Reshaping a nanobody interface against a Triparma SCP2 domain-containing protein

The starting design is a nanobody of 121 residues, modelled with all three binding loops (CDR1, CDR2 and CDR3) against a mostly helical surface of an SCP2 domain-containing protein from Triparma. All structures and outcomes here are computed, and none has been confirmed by experiment.

Target sequence: MSNVDAIFLKIKEALISSNGAKLTRKFPGSCKFIVDCKGSTKILRISLKAKPIVVETGGDAEEKSDLVVTCSDDTFVKLFDGSLKPQQAFVKKLIKIKGKMSLAMKLQAVVKGVRMYGTRAKL

Starting nanobody sequence: QVQLQESGGGLEQPGGSLRLSCATSGVDYDNSMVGWYRQAPGKQRELVATFFGGPAIHYADFVEGRFTISRDNAKNTVYLQMNGLRPEDTAVYYCHALLLDDDDLDTYDYWGQGTQVTVSS

This is the structural model for those sequences.
Amino acid sequence: MSNVDAIFLKIKEALISSNGAKLTRKFPGSCKFIVDCKGSTKILRISLKAKPIVVETGGDAEEKSDLVVTCSDDTFVKLFDGSLKPQQAFVKKLIKIKGKMSLAMKLQAVVKGVRMYGTRAKL
Amino acid sequence: QVQLQESGGGLEQPGGSLRLSCATSGVDYDNSMVGWYRQAPGKQRELVATFFGGPAIHYADFVEGRFTISRDNAKNTVYLQMNGLRPEDTAVYYCHALLLDDDDLDTYDYWGQGTQVTVSS
């Protein structure tokens, strides 16, 4: 299992969990991650406005979403482990964002929530 | 408390220039999107230019290099320098902030009152 596949699984688990409703309310839209894995492409499609929500791997890169984020596997891993900030990646052109920029900011809140999923409870 | 106040709008001729200012207070630029939207009559509000999580800048495609967003951190002011104005740039221009609250992981939108830019033919 690649690091990208592991992150996709974590995103899905966080969003469908009993605590996931908090995360799903923060992004009223659909998002597609397009990750270039050294010549192959891995896609994660998310629709949090759908009932039931959609969190599926694969699909057509040309299929429309409210927000599309494109990057390499190395960049994707760094965004999710927190070692690369999204604004740094954007300035350095390590990510391409297509769609409404306000949704990209809301997605950062969701990404932070997913990154914290599965860590020990903060008491 | 977040406050946004625009100024600098006015009437200009095609090819002319205007500089818009947005005085901000209560905005953490590192955790926010801060910039400019516009709304022409009968149209939806659309992004013009924005800072995105600190120093990163995004411009809408229609800007085509004619507008420049900047900020003065000492004055807590964001600017939009508008050059090469066209009649289609006529709109109310709004300062906008979208803040990420780290405590509840939510975002909050704040809008100024708007400043009118009119480009005559």

Numbering runs sequentially along each chain, without an antibody scheme. The binder's Met33, Leu47, Phe52, His58 and Leu98 gather around a hydrophobic patch formed by target Met101 and Met105. In CDR3, Asp102 and Asp106 form salt bridges with target Lys112 and Lys26, respectively. Every change is made in the binder, and each variant builds on the running best, initially this design.

The first variant combines His58Ile with Thr107Gln and is strongly disfavored by the calculation. His58 in CDR2 originally rests on target Met101, and Thr107 in CDR3 on target Lys106. The variant has no reliable placement, so neither change can be singled out, and both are dropped.

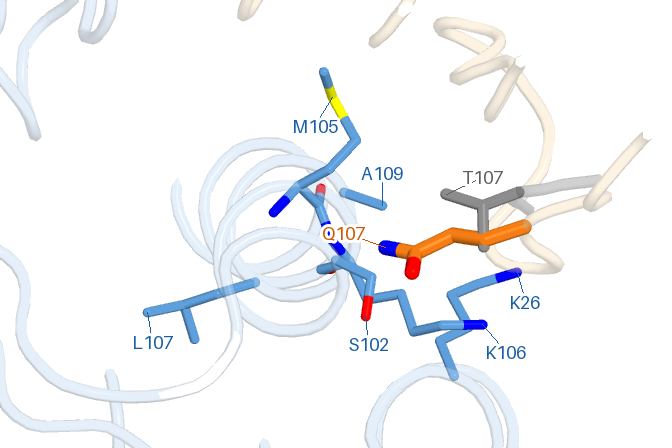
Thr107Gln is overlaid on the earlier pose near target Met105 and Lys106, with the old side chain gray, the new one orange and target residues blue. Only one of the repeated predictions is pictured each time, with dashes for its possible hydrogen bonds; the text goes by what most predictions agree on, which may be fewer bonds.

With Asp30Glu and Leu105Asp, the predicted effect is neutral. Glu30 in CDR1 turns a marginal contact with target Gln87 into a backbone hydrogen bond. In CDR3, Asp105 gives up leucine's backbone hydrogen bond to target Lys26 and pairs with target Lys112, while binder Asp102 loses its own salt bridge there. The acids may simply trade a partner, and the starting design stays.

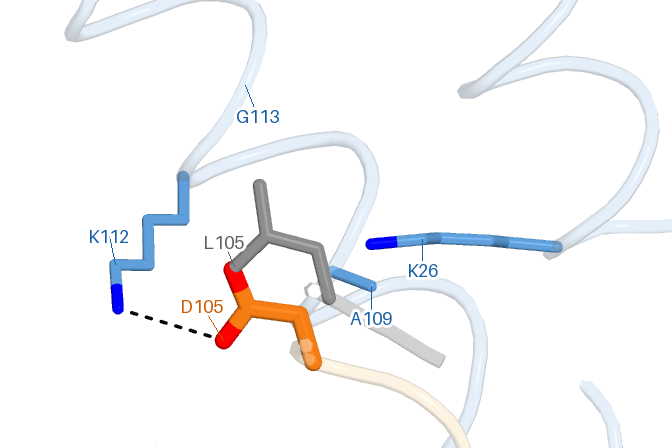
Leu105Asp is shown with target Lys26, Ala109 and Lys112.

Ile57Thr, Leu98Asp and Tyr108Pro together have a large negative predicted effect. Of the original residues, only Leu98 in CDR3 makes substantial contact, against target Ser102 and Met105. A charge beside that methionine could be costly, though proline might also distort the loop. No dependable pose emerges to distinguish these explanations.

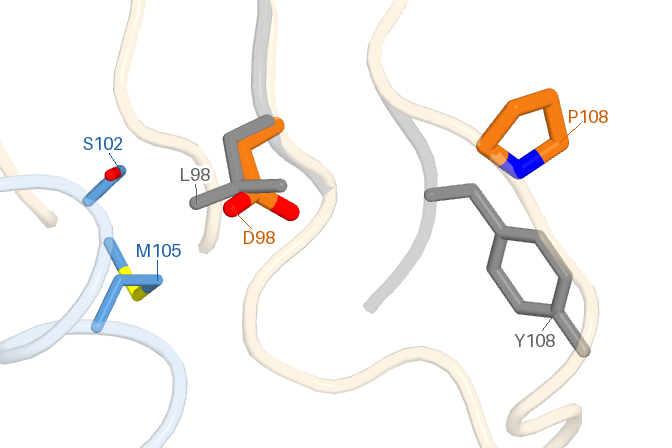
Leu98Asp and Tyr108Pro are overlaid on the earlier pose with target Ser102 and Met105.

Under Gly53Ile and Asp109Tyr, the modelled interface deteriorates sharply. Gly53 in CDR2 starts with a backbone hydrogen bond to target Gln87, while Asp109 in CDR3 only grazes target Lys106. Placement becomes uncertain, perhaps because a branched side chain cannot fit where glycine sits.

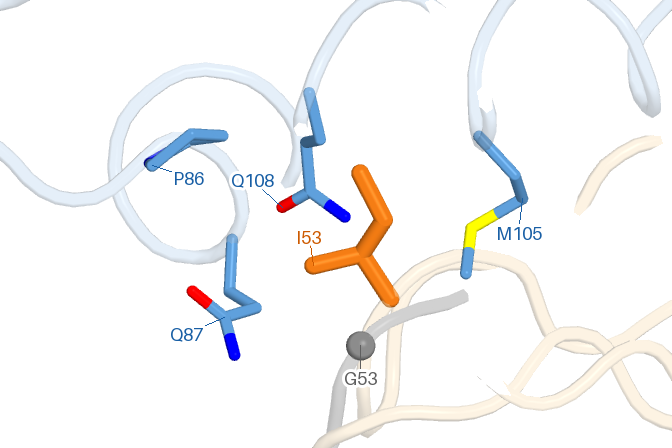
Gly53Ile appears beside target Pro86, Gln87 and Met105.

Met33Ile paired with Asp109Glu is heavily disfavored. Met33 in CDR1 lies against target Met101 and Ser102, and the variant finds no convincing pose. Isoleucine remains hydrophobic, but it branches close to the backbone, a shape that may suit this spot poorly.

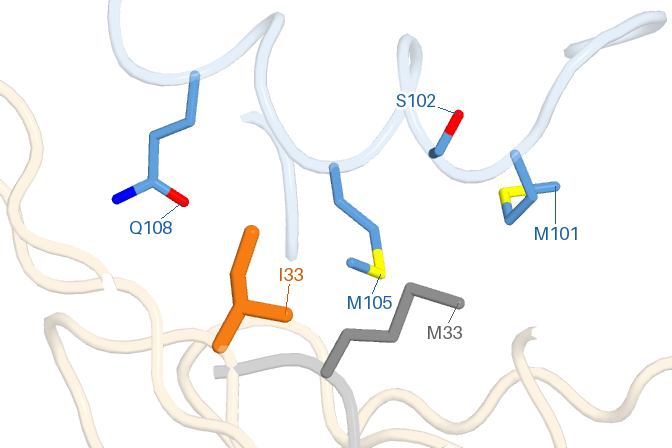
Met33Ile is drawn with target Met101, Ser102 and Met105.

Met33Leu paired with Asp109Glu is favored and becomes the running best. Leu33 keeps the contacts with target Met101 and Ser102 and adds Met105, while Glu109 has no steady partner. Binder Phe52 gains target Ile97, and framework Leu47 leaves target Met101. Since the previous variant also carries Glu109, the comparison isolates a preference for leucine over isoleucine, plausibly because branching farther out fits the patch better. The gain over the start still belongs to the pair.

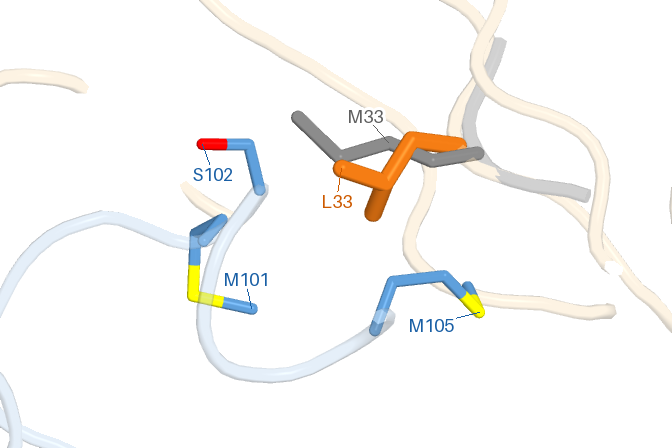
Met33Leu is drawn with target Met101, Ser102 and Met105.

Ala56Gly and His58Lys, both in CDR2, leave the prediction essentially unchanged and are not kept. Removing alanine's methyl group loosens contact with target Phe90, while Lys58 lies on target Met101 as histidine does. Binder Pro55 gains target Val91 and Phe52 loses target Ala104, so gains and losses may cancel.

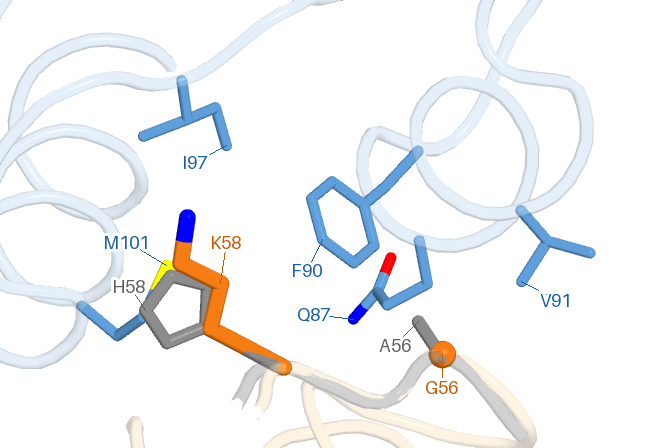
Ala56Gly and His58Lys appear with target Phe90, Val91 and Met101.

The calculation strongly disfavors Asn31Arg, Leu100Arg and Leu105Phe together. In the running best, Asn31 in CDR1 skims the surface, Leu100 in CDR3 covers target Gln108, Ala109 and Lys112, and Leu105 meets target Lys26 and Lys112. Arginines near these lysines could be repelled, but the variant cannot be placed well enough to tell.

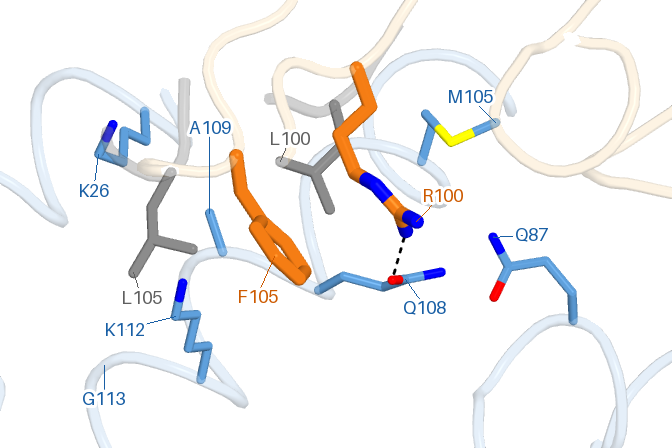
Leu105Phe and Leu100Arg are shown near target Lys26, Ala109 and Lys112.

For Gly53Leu with Asp104Tyr, the predicted effect is strongly negative. Gly53 now sits at the edge of contact with target Gln87, and Asp104 in CDR3 makes a backbone hydrogen bond to target Lys26. The variant's unsettled pose could reflect crowding at position 53 or the removal of an acid near lysine.

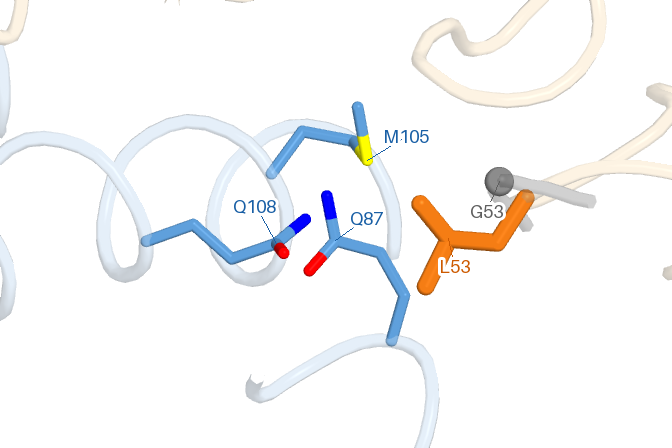
Gly53Leu appears with target Gln87, Met105 and Gln108.

Phe52Glu with Leu98Ala makes the modelled interface deteriorate severely. Phe52 in CDR2 nestles among target Gln87, Phe90, Ile97, Met101, Ala104 and Met105. Glutamate would put a charge in this largely nonpolar hollow, and alanine would cover less of target Met105 than Leu98 does. Either could explain why no trustworthy pose remains.

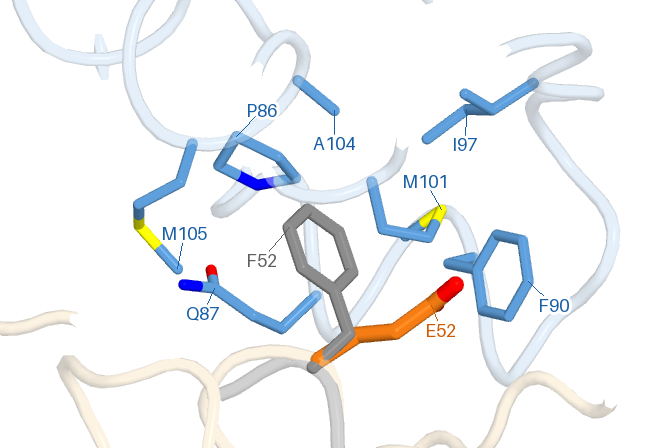
Phe52Glu is overlaid on the earlier pose among target Phe90, Ile97, Met101 and Met105.

A variant carrying Gly53Thr, Leu98Thr and Leu100Tyr is disfavored by a wide margin. It adds bulk near target Gln87, shortens the side chain on target Met105 and brings a large ring toward target Ala109. Any of these might spoil the fit, and the new contacts are unresolved.

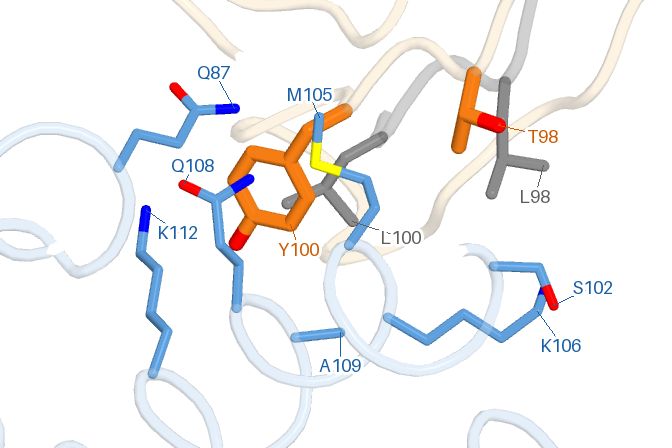
Leu100Tyr and Leu98Thr are shown with target Ser102, Met105, Ala109 and Lys112.

Leu33Asn, Asp102Pro and Asp103Glu give a large negative predicted effect. Asparagine puts a polar amide where Leu33 meets the target methionines, and proline removes the charge that pairs with target Lys112. Asp103 has no steady contact, making the other changes likelier causes, although no clear pose supports that inference.

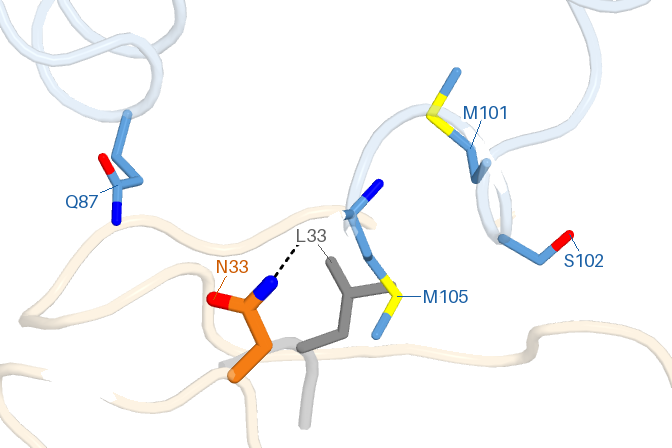
Leu33Asn appears beside target Met101, Ser102 and Met105.

With Phe52Leu, Leu98Lys and Asp102Asn, the modelled interface deteriorates greatly. The changes take the aromatic ring away from target Phe90, place a charge by target Met105 and neutralize the partner of target Lys112. The binder's position is uncertain, and whether leucine alone could serve at position 52 remains open.

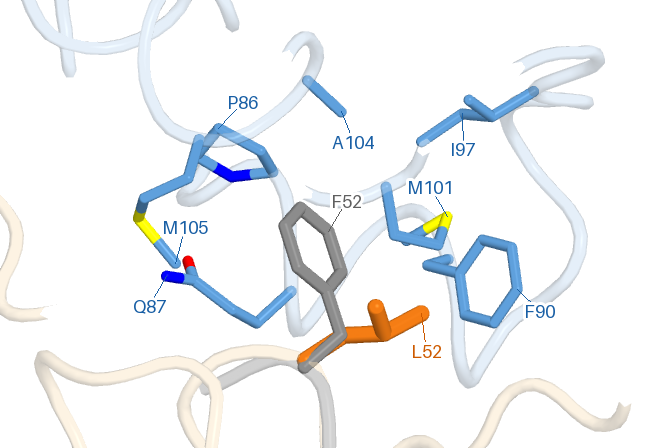
Phe52Leu is overlaid on the earlier pose near target Phe90, Met101 and Met105.

Asp30Gly, Pro55Val and Ala56Gly have a positive predicted effect, and all enter the running best. Gly30 forms a backbone hydrogen bond to target Gln87, which aspartate only brushes. In CDR2, Val55 settles against target Gln87 and Val91, where proline hardly reaches Val91. Gly56 eases off target Phe90, and binder Phe52 loses target Ile97 and Ala104. More flexible loops may let valine meet this helix, but no change is tested alone.

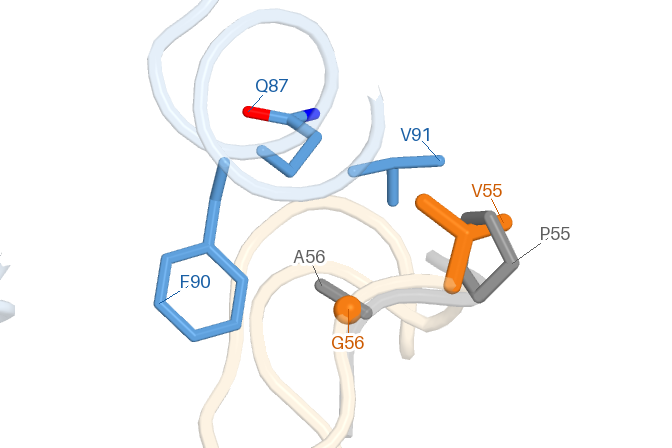
Ala56Gly and Pro55Val are drawn with target Gln87, Phe90 and Val91.

The calculation is indifferent to Leu99Gln with Asp102Glu, so the running best stands. Position 99 in CDR3 has no consistent target contact with either side chain. Glu102 preserves the salt bridge to target Lys112, suggesting that an acid of either length can serve.

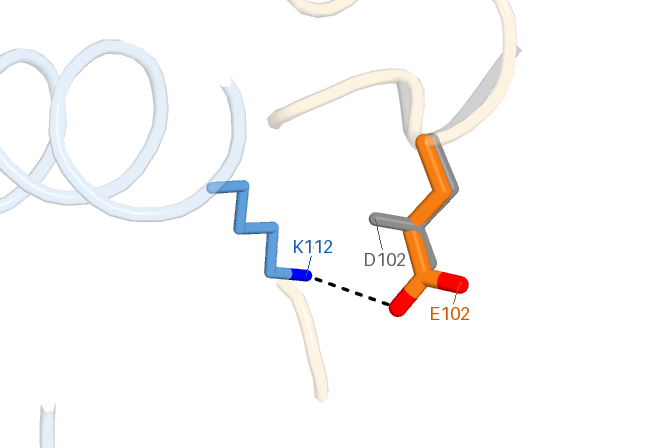
Asp102Glu is shown with target Lys112.

When His58Lys is combined with Leu99Gln, the modelled interface improves, and both changes are carried forward. Lys58 retains the contact with target Met101, presumably through its hydrocarbon stem, and Gln99 still has no steady partner. Binder Thr107 gains a hydrogen bond to target Lys106. Each change has appeared in a neutral variant, so context seems to matter, and their own contacts do not explain the gain.

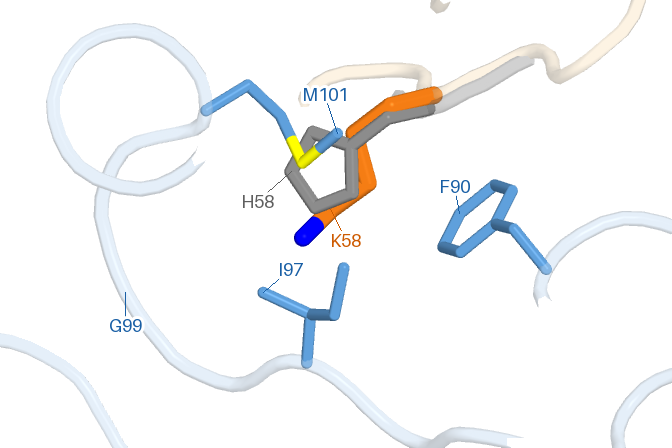
His58Lys appears with target Phe90, Ile97, Gly99 and Met101.

Gly56Leu with Leu105Ala is strongly disfavored and is discarded. Leu56 makes fuller contact with target Phe90 than glycine does, and Ala105 keeps the contacts with target Lys26 and Lys112. However, binder Phe52 loses target Phe90 and Met101, and binder Asn31 loses a hydrogen bond to target Lys112. Leucine may displace the aromatic ring, a cost that added packing by binder Leu98 and Asp102 apparently cannot repay.

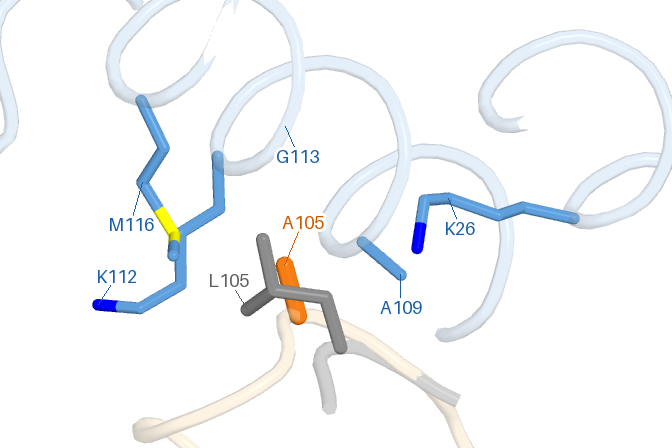
Leu105Ala is shown with target Lys26, Lys112 and Met116.

The overall best design carries Asp30Gly, Met33Leu, Pro55Val, Ala56Gly, His58Lys, Leu99Gln and Asp109Glu. It is strongly favored over the start, and its interface is predicted with confidence.

Final nanobody sequence: QVQLQESGGGLEQPGGSLRLSCATSGVDYGNSLVGWYRQAPGKQRELVATFFGGVGIKYADFVEGRFTISRDNAKNTVYLQMNGLRPEDTAVYYCHALQLDDDDLDTYEYWGQGTQVTVSS

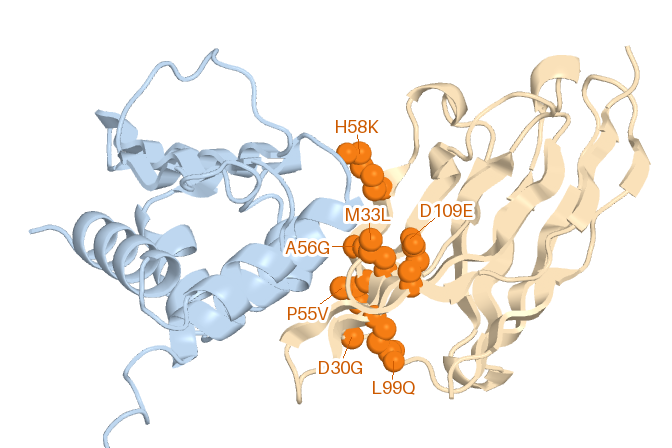
The whole final complex shows the target in pale blue and the binder in pale orange, with side chains that differ from the start as orange spheres.

For this target, the predictions favor a closely fitted hydrophobic center over its Met101 and Met105. The binder supplies an aromatic ring at position 52, which also reaches target Phe90, and leucines at 33 and 98, with lysine or histidine at 58 alongside. Toward target Gln87 and Val91, they favor Val55 together with glycines at 30 and 56.

Around that center, the predictions favor acids facing the target's lysines: aspartate or glutamate at binder position 102 for Lys112, and aspartate at 106 for Lys26. Binder Leu100 covers target Ala109, while hydrogen bonds link binder positions 104 and 105 to target Lys26, Asn31 to target Lys112 and Thr107 to target Lys106.

The calculations argue against isoleucine at 33, polar or charged replacements in the hydrophobic center, larger side chains at 53, leucine at 56, and arginine or tyrosine at 100. Apart from the isoleucine comparison, these warnings come from combined changes, so each is a likely liability whose individual cost is unknown.